# Designing a minibinder against NADH-quinone oxidoreductase subunit C

The target is subunit C of NADH-quinone oxidoreductase, the respiratory enzyme known as complex I, from Bacteroidota. The sequence used may cover just one domain of it.

Target sequence: MITNDIVLLLKTKFTEHVIVQVDENASPKAIVIEAANLLDVCKELHANEKTYFDMLSCITGLDNGPEAGTMEVVYNLYSIPYEISLMIRVVISRKDPEVSSVTEVWKTADWLEREIYDMFGIWFTGHPDMRRILMPADWEGYPLRKDYQQQEYYRGIKVEY

The starting design is a helical minibinder of 88 residues: DDDDDDDDDDEVIFGALIAIAYSKAKAFSYLLERDDDEEQAERMVEVYLRILYSLAKRFDNPDVYERIMRARDRLIEMFDRAIRRRHH

The predicted pose of the binder on its target:
């Protein structure tokens, strides 16, 4: 199944606006979808007998910076039966970064979403236990944000992780 | 220092660290394909290496320490491979 077939399937099941962009040059090929539709799209891709994306292998956070004012979340999906890979991207506001949790679709998302929250401060709505997983619970700031520098030094001493 | 040391919590954190280390290869490749994101990829590697080292020091368990150090080595290897592909 090629990326265009998946795009058509999603546009047929949802509205045309569900697909923001198709990045044919990405490896694996990427589809940018409306953030509000993420969970329903993931449910469809997981359950649909023509796609059967039964694996979520990676969640990646990106900070486009304070000037751009956006962050991204990237989901690497794999269908074992069909041996196909798909990258799903959502673009969200940096000011109140929030997106629906996909833990009800793939249980592996539990820790992957906590990692992204811990590193970027992106809140995953509906996650059963959203809290830091790598940094100490009382850590201030989000280490992978592009404007995170002053918090690497605490009381004049470089903080050791 | 984790004096409320629950063996289940340690195993959960350890499992998460291993899964994170192995999953980052796709992130490095994706970030390096975007021309503006090499700095973000390098920062990601640096932060994760510091976290893995810090957590290895916290666990008083040779098996956990060894697994964390293997995950660190794999993360370094994956980043070095991704950098070589970009520059060559």
């Amino acid at each position: 199944m090629i990326t265009n077939d998946i795009v058509l399937l999603l546009k047929t099941k949802f509205t045309e606006h569900v697909i923001v962009q198709v990045d044919e040059n990405a490896s694996p090929k990427a589809i940018v979808i409306e953030a509000a539709n993420l969970l329903d799209v993931c449910k469809e891709l997981h359950a649909n007998e023509k796609t059967y994306f039964d694996m979520l292998s990676c969640i990646t956070g990106l900070d486009n910076g304070p000037e751009a004012g956006t962050m991204e979340v990237v989901y690497n999906l794999y269908s074992i039966p069909y041996e196909i890979s798909l990258m799903i991207r959502v673009v969200i506001s940096r000011k109140d970064p929030e997106v629906s949790s996909v833990t009800e679709v793939w249980k592996t998302a539990d820790w992957l979403e906590r990692e992204i929250y811990d590193m970027f401060g992106i809140w995953f709505t509906g996650h059963p236990d959203m809290r830091r997983i790598l940094m100490p619970a009382d850590w201030e700031g989000y280490p992978l944000r592009k404007d995170y520098q002053q918090q690497e030094y605490y009381r004049g001493i470089k903080v050791e992780y | 220092d984790d004096d409320d040391d629950d063996d289940d919590d340690d195993e959960v954190i350890f499992g998460a660290l291993i899964a994170i280390a192995y999953s980052k290869a796709k992130a490095f490749s994706y970030l390096l394909e975007r021309d503006d994101d090499e700095e973000q990829a390098e920062r990601m590697v640096e932060v994760y290496l510091r976290i893995l080292y810090s957590l290895a020091k916290r666990f008083d368990n040779p098996d956990v320490y060894e697994r964390i150090m293997r995950a660190r080595d794999r993360l370094i290897e994956m980043f070095d491979r991704a950098i070589r592909r970009r520059h060559h």

The site on the target takes in a sheet bearing Ser57, Cys58, Thr60 and Leu62, a helical patch with Trp111, Glu115 and Met119, and loops carrying Leu134, Leu144 and Tyr161. The binder's second helix lies on the sheet, while its first and third meet the helical patch and loops.

All structures and binding outcomes here come from computation, not from measurement. Each trial mutates the template, meaning the best design so far, and is compared with it.

1. What do Tyr30Gln in the second helix and Gln40Trp in the third do together? Predicted affinity falls, and the model can no longer place the binder reliably. In the template, Tyr30 rests on the target's Leu62, Val74 and Met87 and hydrogen-bonds to its Arg89, while Gln40 bonds to the backbone of target Asp63. Losing the ring or forcing in a bulky tryptophan could each be responsible.

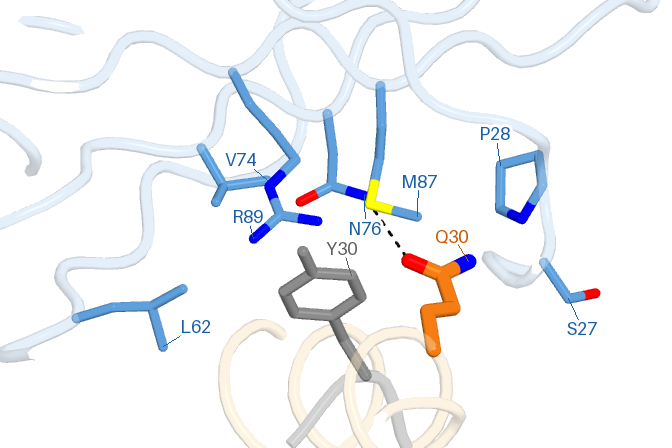
Tyr30Gln near target Leu62, Val74, Met87 and Arg89, with the old side chain in gray, the new one in orange and target residues in blue. These views use one predicted model apiece and draw its polar contacts as dashes; a bond that most other predictions lack is treated as absent in the text.

2. How does Val12Phe, in the first helix, fare? Predicted binding is essentially unchanged. Both side chains lie against the target's Trp111, and the binder's Ala19 now touches it too. An aromatic partner for that tryptophan seems to offer no advantage here.

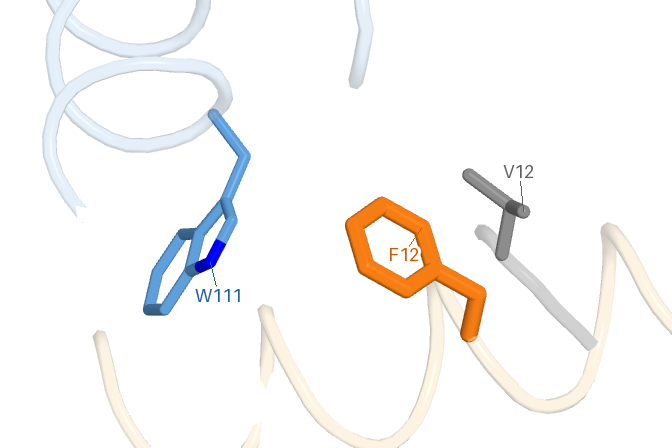
Val12Phe beside target Trp111.

3. What happens with Ala27Leu, in the second helix? The mutation is predicted to diminish binding, and no dependable pose emerges. The alanine sits against the target's Thr60, so a larger, wholly nonpolar side chain may fit poorly on that partly polar surface.

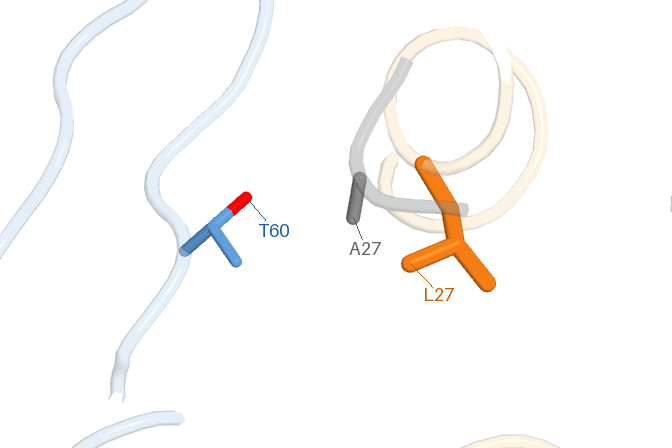
Ala27Leu beside target Thr60.

4. And Arg50Thr, in the third helix? The predicted effect is neutral. The arginine lies along the target's Tyr161, whereas the shorter threonine only grazes that residue and neighbouring Glu160. The contact appears dispensable.

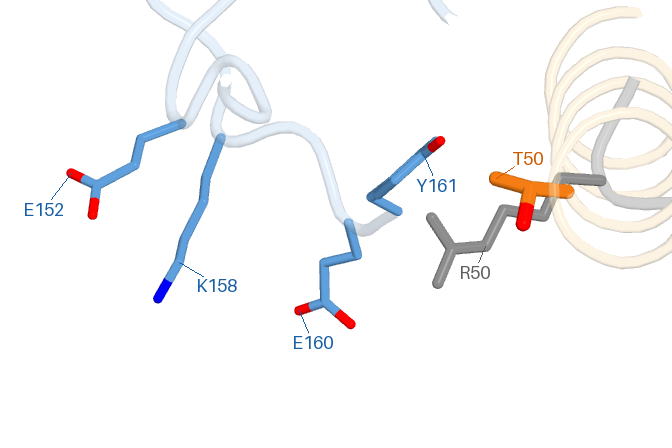
Arg50Thr near target Glu160 and Tyr161.

5. What comes of pairing Leu31Val with Tyr48Gly? Predicted affinity stays about level. Leu31 had covered target Leu62, and Tyr48 had hydrogen-bonded to target Glu115 while touching Leu134 and Leu144. Neither replacement keeps a lasting contact. The binder shifts, however, bringing its Ile13 and Leu17 onto the target's Trp111, which may offset the losses.

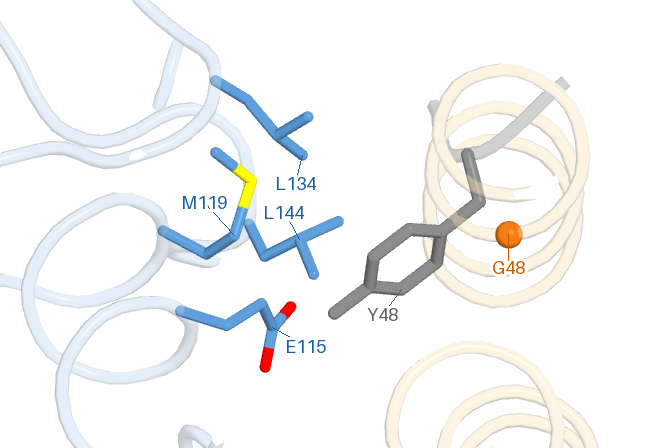
Tyr48Gly with target Glu115, Met119, Leu134 and Leu144.

6. Do Lys26Tyr and Met44Glu change the picture? Predicted binding is much the same. Tyr26 gives up the lysine's hydrogen bond to target Ser57 and rests on the target's Cys58 and Asn76. Glu44 touches target Leu144, as the methionine did. The binder's Gln40 and Arg43 also lose hydrogen bonds to the target backbone, with no evident net cost.

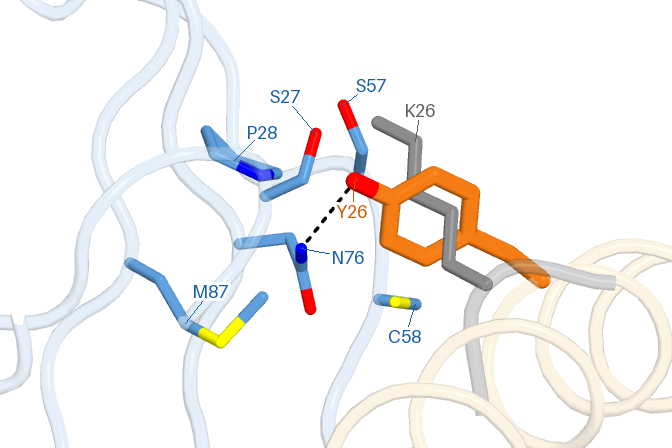
Lys26Tyr near target Ser57, Cys58 and Asn76.

7. What about Ala16Met, Glu33Gln and Ser54Val, one in each of the first three helices? Predicted affinity hardly moves. Met16 keeps the contact with target Trp111 and extends to Ile133. Gln33 hydrogen-bonds to the backbone of target Ser27, which the glutamate only brushed, and position 54 stays at the fringe. Added contacts alone are evidently not enough.

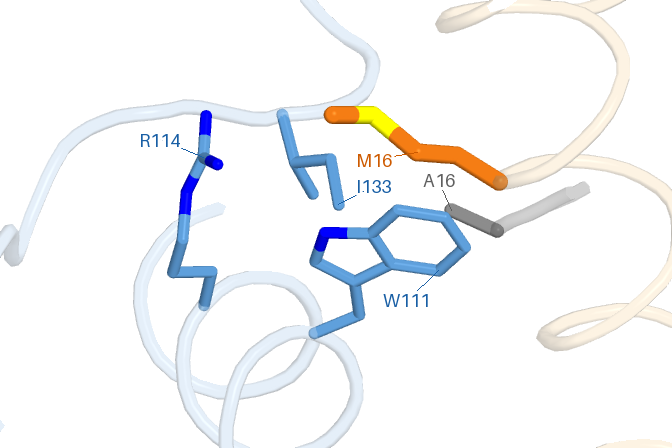
Ala16Met with target Trp111, Arg114 and Ile133.

8. How does Glu33Gln do alongside Ile20Leu? Predicted affinity rises, and this design becomes the template. Leu20 lies against target Glu115, as the isoleucine did. Gln33 again bonds to the backbone of target Ser27, and unlike glutamate, its amide can donate a hydrogen bond. Since Gln33 also featured in the neutral trial 7, leucine's shape may contribute, but neither mutation is tested alone.

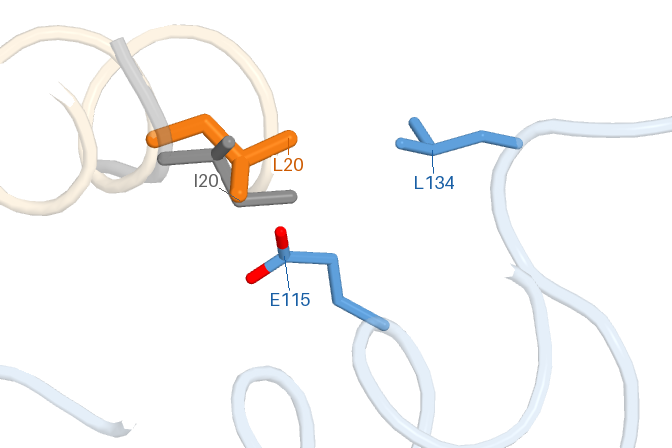
Ile20Leu near target Glu115 and Leu134.

9. Where do Asp9Gly, Leu20Val and Arg72Met lead? Predicted binding is about unchanged, so the template keeps Leu20. Gly9 loses a salt bridge with target Arg131, Val20 still touches target Glu115, and position 72, in the fourth helix, has no stable contact in either form. Position 20 seems to accept several branched hydrophobic residues.

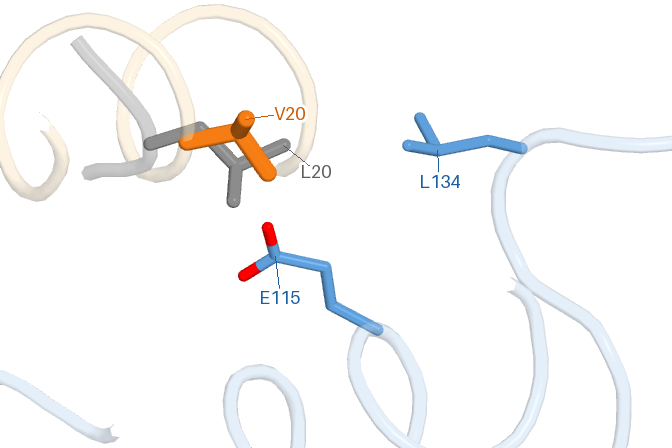
Leu20Val near target Glu115 and Leu134.

10. What follows from Ser23Asn, Lys26Glu and Tyr30Asn, in and just before the second helix? The trio is predicted to boost binding, and all are carried forward. Asn23 lets go of target Cys58, while Glu26 keeps the hydrogen bond to target Ser57 and touches Cys58 and Asn76. Asn30 trades the tyrosine's contacts for hydrogen bonds to the target's Thr60 and Asn76, and the binder's Leu31 settles onto Thr60. A shorter residue at 30 may let the helix sit better on the sheet, though the credit belongs to the set.

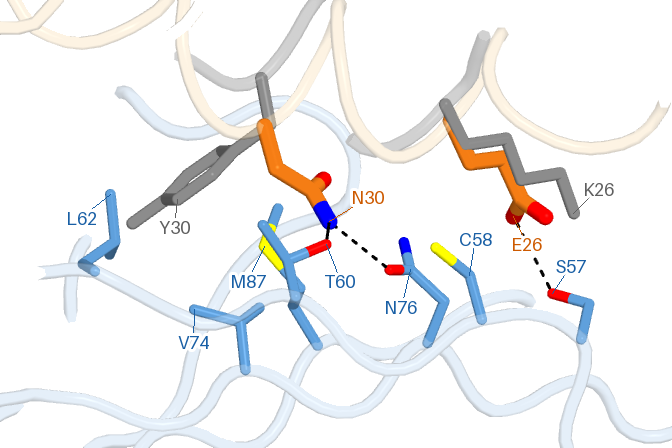
Tyr30Asn and Lys26Glu with target Ser57, Cys58, Thr60 and Asn76.

11. How does Ala27Leu behave on this template, joined by Ala16Tyr? Predicted affinity is lower. Tyr16 reaches beyond target Trp111 to Leu134 and hydrogen-bonds to Glu115, and Leu27 presses on target Thr60, which the alanine now only skims. These richer contacts do not explain the drop. Trial 3 makes the leucine a suspect, without clearing the tyrosine.

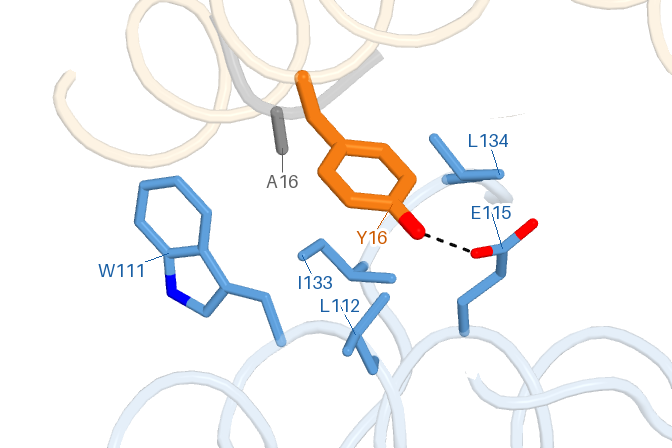
Ala16Tyr with target Trp111, Glu115, Ile133 and Leu134.

12. What is the effect of Lys24Tyr, Leu49Tyr and Arg50His? Predicted binding is reduced. Tyr24 forfeits the lysine's salt bridge with target Glu115. Tyr49 picks up target Tyr161, while His50 loses both it and Gln150. Since the arginine was replaceable in trial 4, the missing salt bridge is a plausible cause, though an unproven one.

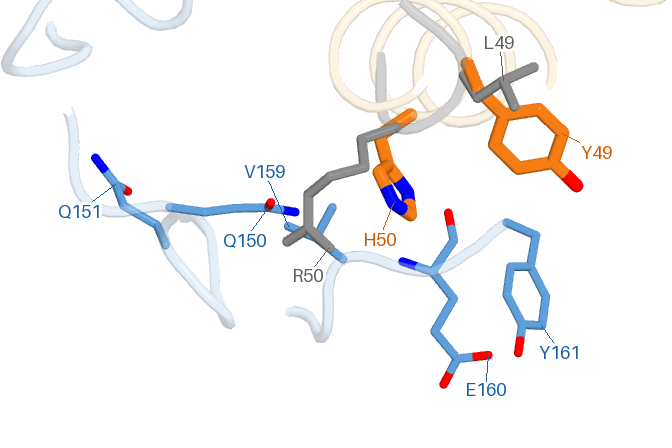
Arg50His and Leu49Tyr near target Gln150, Glu160 and Tyr161.

13. What do Asn30Val and Glu46Gly bring? The predicted effect is negligible, and the template stands. Val30 exchanges the asparagine's hydrogen bonds for packing against the target's Thr60 and Val74, and position 46 stays off the interface. This suggests that a compact residue at 30 can serve whether or not it is polar.

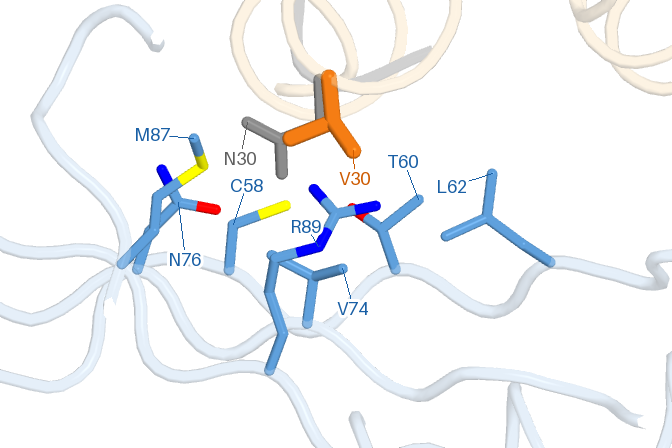
Asn30Val with target Thr60, Val74 and Asn76.

14. How does Ala27Asn fare by itself? Predicted binding is improved, making this the new template. Where alanine scarcely reached the sheet, asparagine rests on target Cys58 and hydrogen-bonds to Thr60 and the backbone of Ile59. Asparagine is not much smaller than leucine, so the contrast with trial 3 probably reflects its ability to satisfy those polar groups.

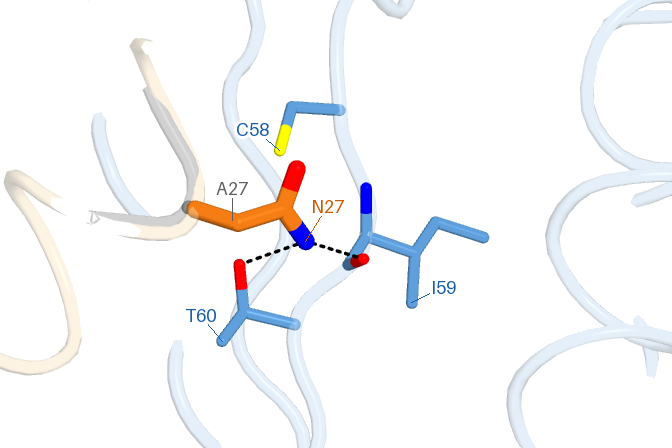
Ala27Asn with target Cys58, Ile59 and Thr60.

15. What results from Leu20Glu with Tyr48Phe? Predicted affinity falls sharply, and the binder's placement becomes uncertain. In the template, Leu20 nestles against the target's Ile133 and Leu134, and Tyr48 hydrogen-bonds to its Glu115. Glu20 would put a negative charge by that hydrophobic patch and near Glu115, while Phe48 lacks the bonding hydroxyl. Tyr48 was removed without net loss in trial 5, so the glutamate is the likelier cause, although that design had a different pose.

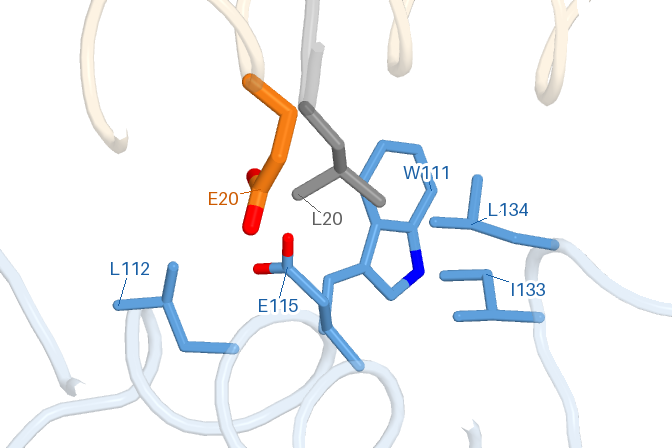
Leu20Glu laid onto the template's pose, near target Glu115, Ile133 and Leu134.

The best design overall comes from trial 14 and carries Ile20Leu, Ser23Asn, Lys26Glu, Ala27Asn, Tyr30Asn and Glu33Gln. Its predicted affinity is far higher than that of the starting design, and its interface is modelled with confidence.

Final sequence: DDDDDDDDDDEVIFGALIALAYNKAENFSNLLQRDDDEEQAERMVEVYLRILYSLAKRFDNPDVYERIMRARDRLIEMFDRAIRRRHH

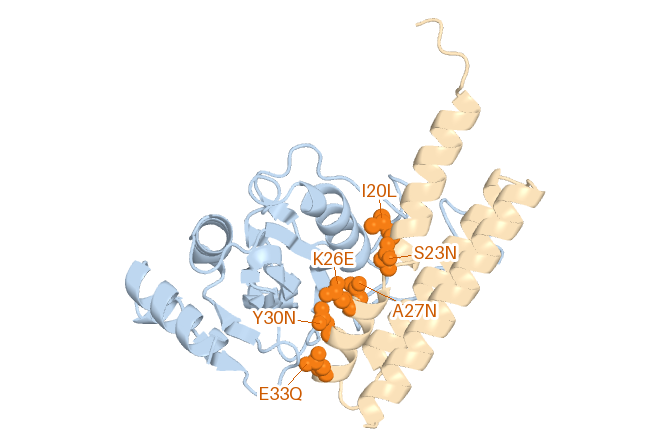
The whole final complex, with the target in pale blue, the binder in pale orange and side chains that differ from the start as orange spheres.

So what does this target want? Along its sheet, the predictions favor compact side chains, above all the binder's Asn27, the only gain traced to a single mutation. Position 30 takes asparagine or valine. Binder Glu26 and Gln33 hydrogen-bond to the target's Ser57 and Ser27, though each arrived as part of a group.

Elsewhere, the favored design covers the target's Ile133, Leu134, Met135 and Met119 with hydrophobic residues at binder positions 17, 20 and 51, and its Leu144 with those at 44 and 47. Binder Lys24 and Tyr48 pair with target Glu115, the lysine looking the more important to keep. Extra bulk at 12 or 16 brings no predicted benefit, and position 50 appears tolerant.

The predictions argue most directly against leucine at 27. From combined mutations, they also caution against an acid at 20, losing the positive charge at 24, and pairing Gln30 with Trp40.